The chemical problem at this site on fungal Autophagy-related protein 101 was one of mixed surfaces. A binder had to cover nonpolar side chains from helices and strands while also accommodating the backbone of a strand edge, a neighboring loop and charges of both signs. All the structures and binding changes described here were predicted by computation, not observed in experiments.

The target sequence was: MEPRRRPEYHIDIFADLACVKDVVKAILHTIFFHRYFTSILPLTRDLLDLTLPAIDDVDLETLIEQRTMALVRAIEGTHQQRGRGQLVVQFFEKKRKKAYFFGRAEEDVCWEQWTLDVTLAQPRTETVRRAMTKSLEKAAHKIISIVNRDKDHIPPITTTDANPFPYQIVVNPKSVAENDWRPRIGLF

The starting design, a 63-residue minibinder, was: MIRRFEESDNEDNAKLIAYIFLRYLENFGLDKDFGIDPDEIRARVKGGDFSDFRKVLRKFLKQ

Structure prediction before any mutation:
């Protein structure tokens, strides 16, 4: 039979407009913290009374900021989905091809995907604020449960000098980002 | 992060901090140097038992 299919995980994010950027960034940093395979400093940031990990990597931080801002703008710019948006995070490995193939010696093969479904919280009440805090707590614990449980699909790691896996963050993909899909920017 | 763990009144947040620290040890290979099993310690932390984690923390601080 065919090899196991790559895992695809789903995280629900519930945040008001004031917090959504910070919450989405925190969740992205949490995912990457557990799937970034190089020496990283133990950087943390507090959000909604939770202590969450952060990655001190300029290129990754810049990408996360850019994609989070794009998501927030898209949520603000559409009324049809009532403040909903989606981010997809993909992790890849480079696969070697024979050098005599035209053009490319390597291809990027996705081995793990995360879908973040973001819902803007309304109205802005104390009940909604407690729900946002609980949503963030649940998301963080779900991510940790997944990453500690599911490790066997991770490709072999042969270096410790740099993160070996390309990655991508896609804002509001259709069914798959078939048209503009690209592996990470600024890594490998 | 160590100070945040010691100051935490929230068990769920204390768990999150412990997971961050254990991942940090794994990233640097310090789990092997200390002869610990991070998965076992995470399982105990998930159940609210921080005793093994505190032993690891003390060992780290002695370095």
């Amino acid at each position: 039979m065919e090899p196991r299919r790559r895992p695809e995980y789903h995280i629900d994010i519930f945040a008001d407009l004031a917090c959504v950027k910070d919450v989405v960034k925190a969740i992205l940093h949490t995912i990457f913290f557990h799937r970034y395979f190089t020496s990283i400093l133990p950087l943390t940031r507090d959000l909604l009374d939770l202590t969450l990990p952060a990655i001190d990597d300029v290129d990754l931080e810049t990408l996360i900021e850019q994609r989070t801002m794009a998501l927030v703008r898209a949520i603000e710019g559409t009324h049809q989905q009532r403040g909903r948006g989606q981010l997809v995070v993909q992790f890849f490995e480079k696969k070697r091809k024979k050098a005599y193939f035209f053009g490319r010696a390597e291809e990027d093969v996705c081995w793990e995907q995360w879908t973040l479904d973001v819902t803007l919280a309304q109205p802005r009440t104390e009940t909604v604020r407690r729900a946002m805090t609980k949503s963030l707590e649940k998301a963080a614990h779900k991510i940790i449960s997944i990453v500690n449980r599911d490790k066997d699909h991770i490709p072999p790691i042969t270096t410790t000098d740099a993160n070996p896996f390309p990655y991508q963050i896609v804002v509001n993909p259709k069914s798959v980002a078939e048209n503009d899909w690209r592996p990470r920017i600024g890594l490998f | 992060m160590i100070r945040r763990f010691e100051e935490s009144d929230n068990e769920d947040n204390a768990k999150l901090i412990a997971y961050i620290f254990l991942r940090y040890l794994e990233n640097f290979g310090l789990d092997k140097d200390f002869g610990i099993d991070p998965d076992e310690i995470r399982a105990r932390v998930k159940g609210g038992d921080f005793s093994d984690f505190r032993k690891v923390l003390r060992k780290f601080l002695k370095q």

Most of the binder's contacts came from its second helix. Each candidate was built on the best design so far, the template, and compared with it.

The first candidate was N13Q+R42M. Binder Asn13, in the second helix, lay against target Leu50 and hydrogen-bonded to both the backbone and side chain of Thr51. Binder Arg42, in the fourth helix, touched and hydrogen-bonded to target Asn148, near the like charge of Lys151. Given these swaps, the binder was predicted to bind far worse, and it could not be placed reliably. Glutamine's extra carbon may have carried the amide past its partners, though the two swaps could not be separated.

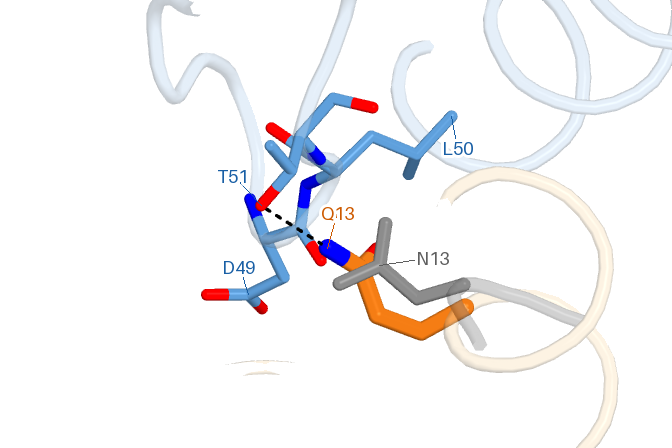
N13Q is shown with the old side chain in gray, the new one in orange, and target Asp49, Leu50 and Thr51 in blue. These views use one predicted model apiece and draw its polar contacts as dashes; some don't hold up in repeat predictions, and the text doesn't count them.

L16Y changed a second-helix leucine that rested on target Ala140 and His141. With this swap, the binder's modelled hold loosened greatly, and no trustworthy arrangement of the complex emerged. The space against the target helix probably suited a compact aliphatic group better than a long, rigid phenol.

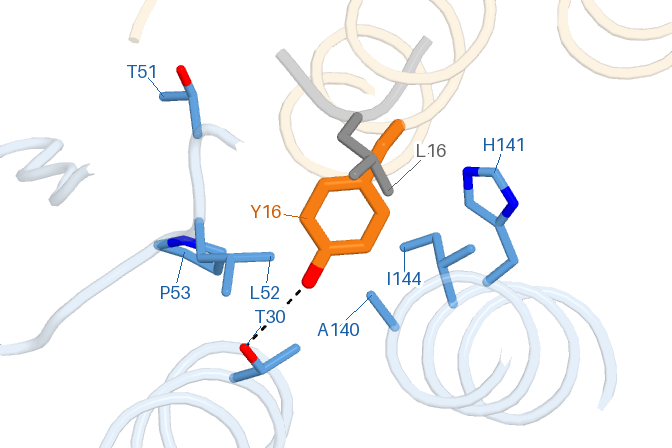
L16Y is shown among target residues including Leu52, Ala140, His141 and Ile144.

R23F replaced an arginine farther along that helix, which lay against target Phe33, His34 and Phe37 and hydrogen-bonded to the Phe33 backbone. In this variant, the predicted interaction was weakened and the binder's position became uncertain. Although the neighborhood was aromatic, phenylalanine cannot donate a side-chain hydrogen bond, and that may have been the cost.

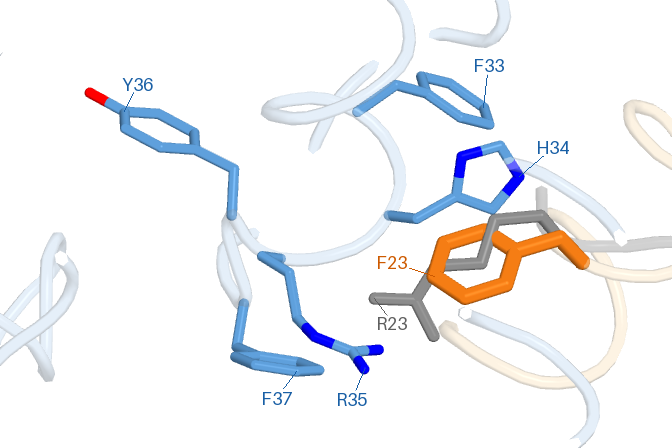
R23F is shown beside target Phe33, His34 and Phe37.

N13G+R42P altered the binder's asparagine on target Thr51 and its arginine on target Asn148. Introducing the pair brought a steep decline in computed binding, with no dependable placement. Glycine has no side chain to offer the strand, and proline tends to disrupt helices, so either could have been responsible.

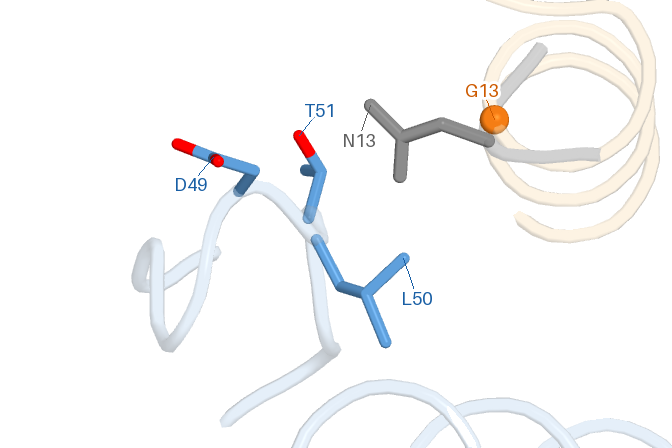
N13G is laid onto the template's pose beside target Asp49, Leu50 and Thr51.

D12K reversed a charge early in the second helix, where binder Asp12 sat close to the similarly negative target Glu137 and hydrogen-bonded through its backbone to His141. Given lysine there, the binder was expected to bind worse. Lys12 did form a salt bridge with target Glu137, so the contacts did not readily explain the result. One possibility was that aspartate, often favorable near the start of a helix, helped the binder keep its shape.

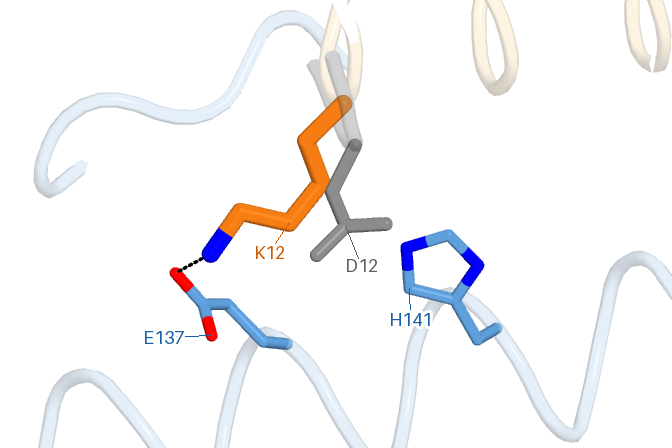
D12K is shown with target Glu137 and His141.

N13R+Y19I changed the binder's partner for target Thr51 along with Tyr19, a second-helix residue that leaned on target Ile144. With both swaps, the predicted grip became much looser, and the new contacts could not be read with confidence. Arginine was probably too long to reproduce asparagine's hydrogen bonds, but the branched isoleucine could also have contributed.

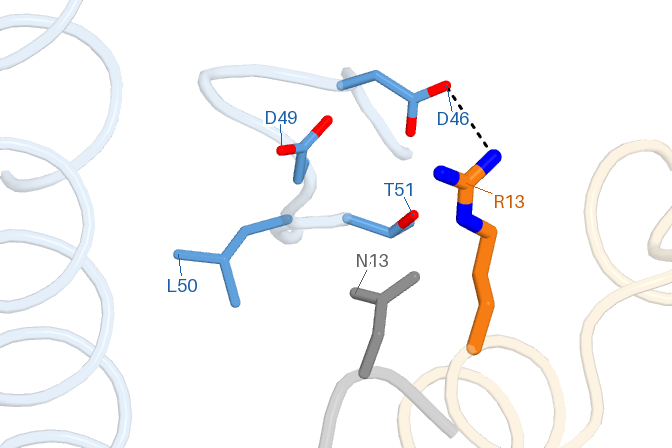
N13R is shown near target Asp46, Asp49, Leu50 and Thr51.

N13L+E26Y replaced the same asparagine and binder Glu26, which only grazed target Lys151. In this variant, the computed interaction was greatly weakened, leaving no convincing bound geometry. Leucine is close to asparagine in size but lacks its amide. The glutamine, glycine, arginine and leucine candidates together suggested a need for a short polar group at position 13, although each carried a second swap.

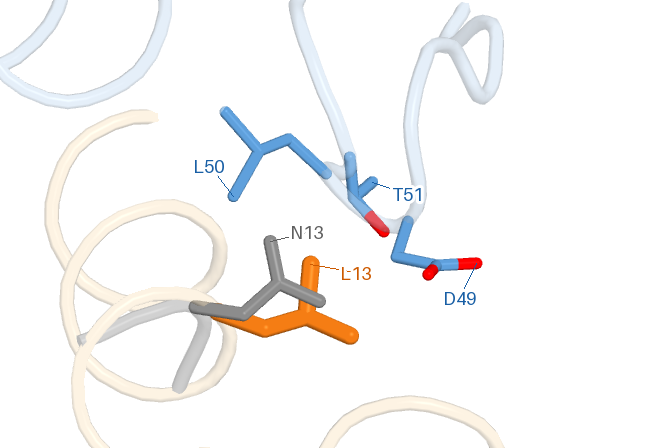
N13L is superimposed on the template's pose next to target Asp49, Leu50 and Thr51.

R23E+R42Y exchanged two binder arginines, one against target Phe33, His34 and Phe37 and the other against Asn148. The result was a large drop in predicted binding, and the binder's placement was unresolved. Glutamate, like phenylalanine, could not donate a hydrogen bond from position 23, which offered a common explanation, though the tyrosine's share remained unknown.

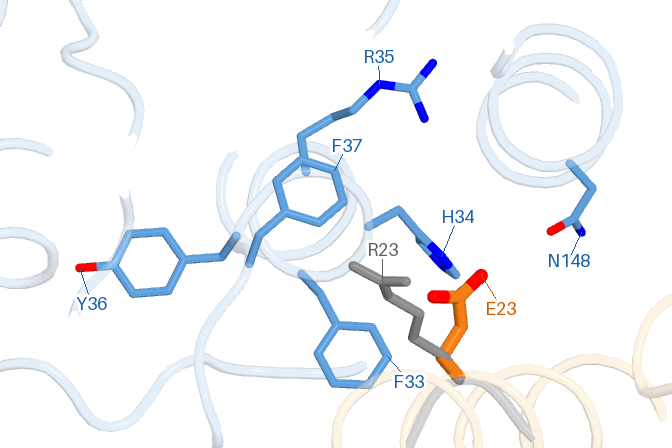
R23E is laid onto the template's pose near target Phe33, His34, Phe37 and Asn148.

K15S+I20L involved two second-helix residues. Binder Lys15 touched target His141, while Ile20 nestled among target Phe33, Thr44, Leu52 and Pro53. Given this pair, the binder was predicted to bind far worse, with no reliable docked structure. Moving a branch point can spoil a snug nonpolar fit, so leucine may have been less conservative than it looked. Shortening the lysine could equally have cost packing or helix stability.

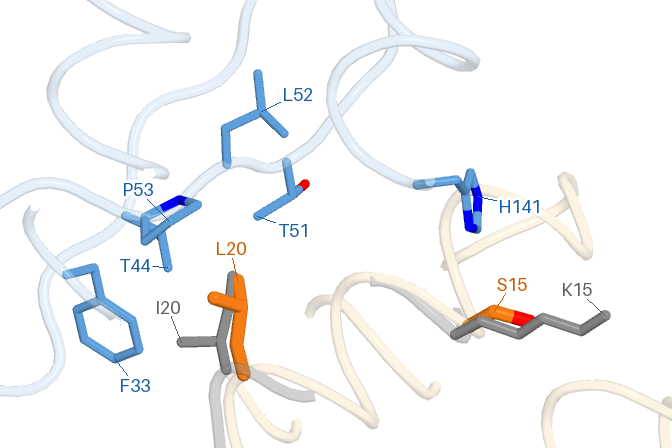
I20L and K15S are shown with target Phe33, Thr44, Leu52, Pro53 and His141.

R42T changed only the binder arginine that hydrogen-bonded to target Asn148 near Lys151. With this swap, the modelled hold was about the same, and the starting design remained the template. Thr42 scarcely reached Asn148. Elsewhere, binder Asn10 and Lys46 gained hydrogen bonds to target Glu137 and Ser145, respectively, and binder Ile20 met target Thr51, while binder Met1 left target Pro42. Arg42 therefore seemed replaceable, perhaps because other contacts compensated. That shifted suspicion in the earlier pairs toward positions 13 and 23, without clearing the other replacements at 42.

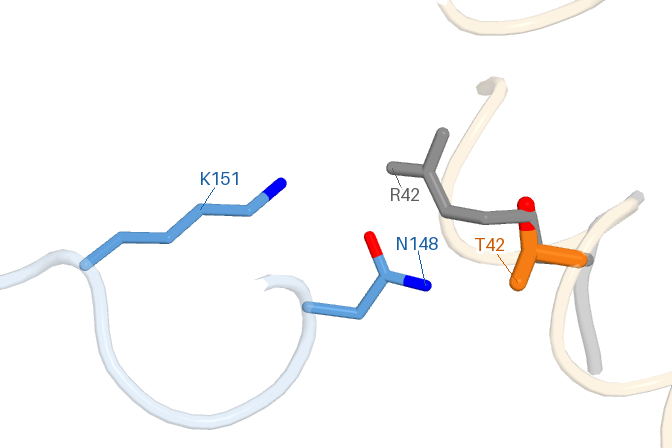
R42T is shown beside target Asn148 and Lys151.

Y19H put a smaller ring where binder Tyr19 lay on target Ile144. In this variant, the predicted interaction was strengthened, and it became the template. His19 still rested on Ile144, so the contacts gave no clear reason for the gain. Imidazole may have kept the useful packing while fitting better between the polar target residues His141 and Asn148.

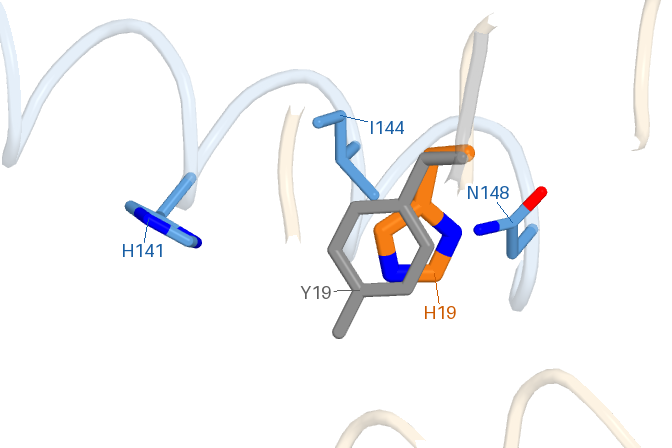
Y19H is shown with target His141, Ile144 and Asn148.

D12S+L16Q was made with His19 in place. In this template, binder Asp12 touched target Glu137 and kept its backbone bond to His141, while binder Leu16 contacted target Leu50, Ala140, His141 and Ile144. Introducing the swaps produced a sharp fall in expected binding and no credible placement. Putting an amide into largely nonpolar surroundings was a likely penalty, consistent with position 16 preferring leucine to tyrosine as well, but losing Asp12 may also have mattered.

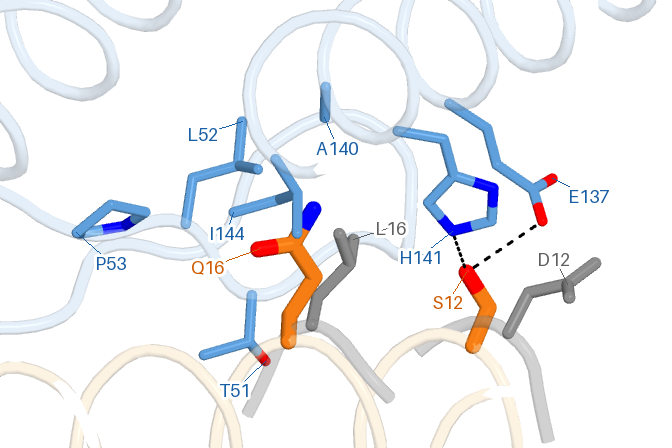
L16Q and D12S are shown among target residues including Glu137, Ala140, His141 and Ile144.

I17L exchanged a second-helix isoleucine, which sat against target Thr51, for its isomer. Given this swap alone, the binder was predicted to bind far worse and could not be positioned with any certainty. Since size and hydrophobicity hardly changed, shape was the probable cause. Isoleucine branches next to the backbone and may have met the strand in a way leucine could not.

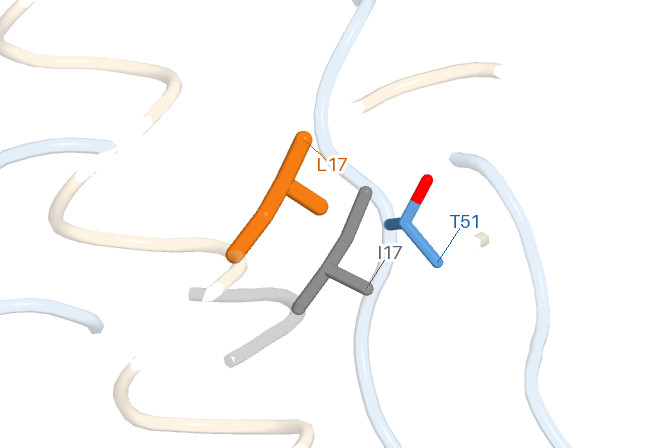
I17L is shown against target Thr51.

R4K+F28N combined swaps in two helices. Binder Arg4, in the first, formed a salt bridge with target Asp46, and binder Phe28, late in the second, lay over target loop residues Ser39, Ile40 and Leu41. With this pair, the computed hold tightened greatly, and both swaps joined His19 in the template.

Lys4 kept the salt bridge. Asn28 still touched target Ser39 and now hydrogen-bonded to the Ile40 backbone. Its binder neighbor Asn27 gave up a backbone hydrogen bond to target Ser39, but gained bonds to the backbones of Tyr36 and Thr38 and settled against Ile40. A small amide plausibly let this end of the helix engage polar loop atoms that a phenyl ring could only cover. Neither swap was tried alone, however, so the gain belonged to the pair.

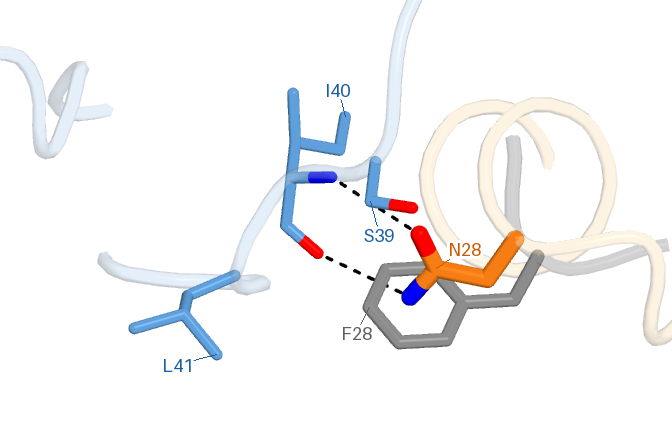
F28N is shown beside target Ser39, Ile40 and Leu41.

Y24L replaced a second-helix tyrosine that rested on target Pro42. In this variant, the modelled interaction was weakened, and the template was kept. Leu24 reached target Phe33 and Ile40 as well as Pro42. Meanwhile, binder Arg23 traded its template hydrogen bonds to target His34 and Asn148 for one to the Tyr36 backbone, and binder Met1 lost touch with target Pro42. The broader packing apparently did not repay these changes or the loss of an aromatic face against proline.

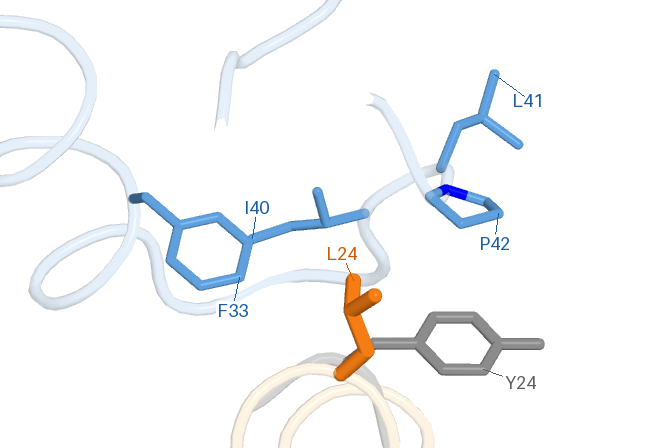
Y24L is shown with target Phe33, Ile40, Leu41 and Pro42.

The best design overall carried R4K+Y19H+F28N and was predicted to bind far better than the start. Its interface was modelled with confidence, and in it binder His19 also hydrogen-bonded to target Asn148.

Its sequence was: MIRKFEESDNEDNAKLIAHIFLRYLENNGLDKDFGIDPDEIRARVKGGDFSDFRKVLRKFLKQ

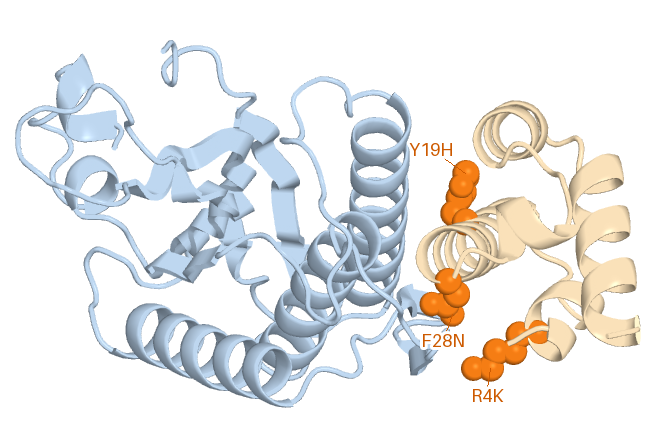
The whole final complex is shown with the target in pale blue, the binder in pale orange, and the side chains from R4K+Y19H+F28N as orange spheres.

The predictions favored a binder helix with closely fitted aliphatic side chains: Leu16 against target Ala140 and His141, Ile17 against Thr51 and, less certainly, Ile20 among Phe33, Thr44, Leu52 and Pro53. Around these, they favored a short amide at binder position 13 for target Thr51, a long hydrogen-bond donor at 23 near Phe33 and His34, histidine at 19 on Ile144, and tyrosine at 24 on Pro42. The best design also offered asparagines at 27 and 28 to the target's loop backbone and a positive charge at 4 to target Asp46, whereas binder position 42 tolerated threonine.

The changes to avoid, on these predictions, were bulk or polarity at binder position 16, leucine at 17 or 24, loss of the donor at 23 and probably any departure from asparagine at 13. Lysine at 12 was also disfavored despite its salt bridge, so an added contact did not by itself mean tighter predicted binding.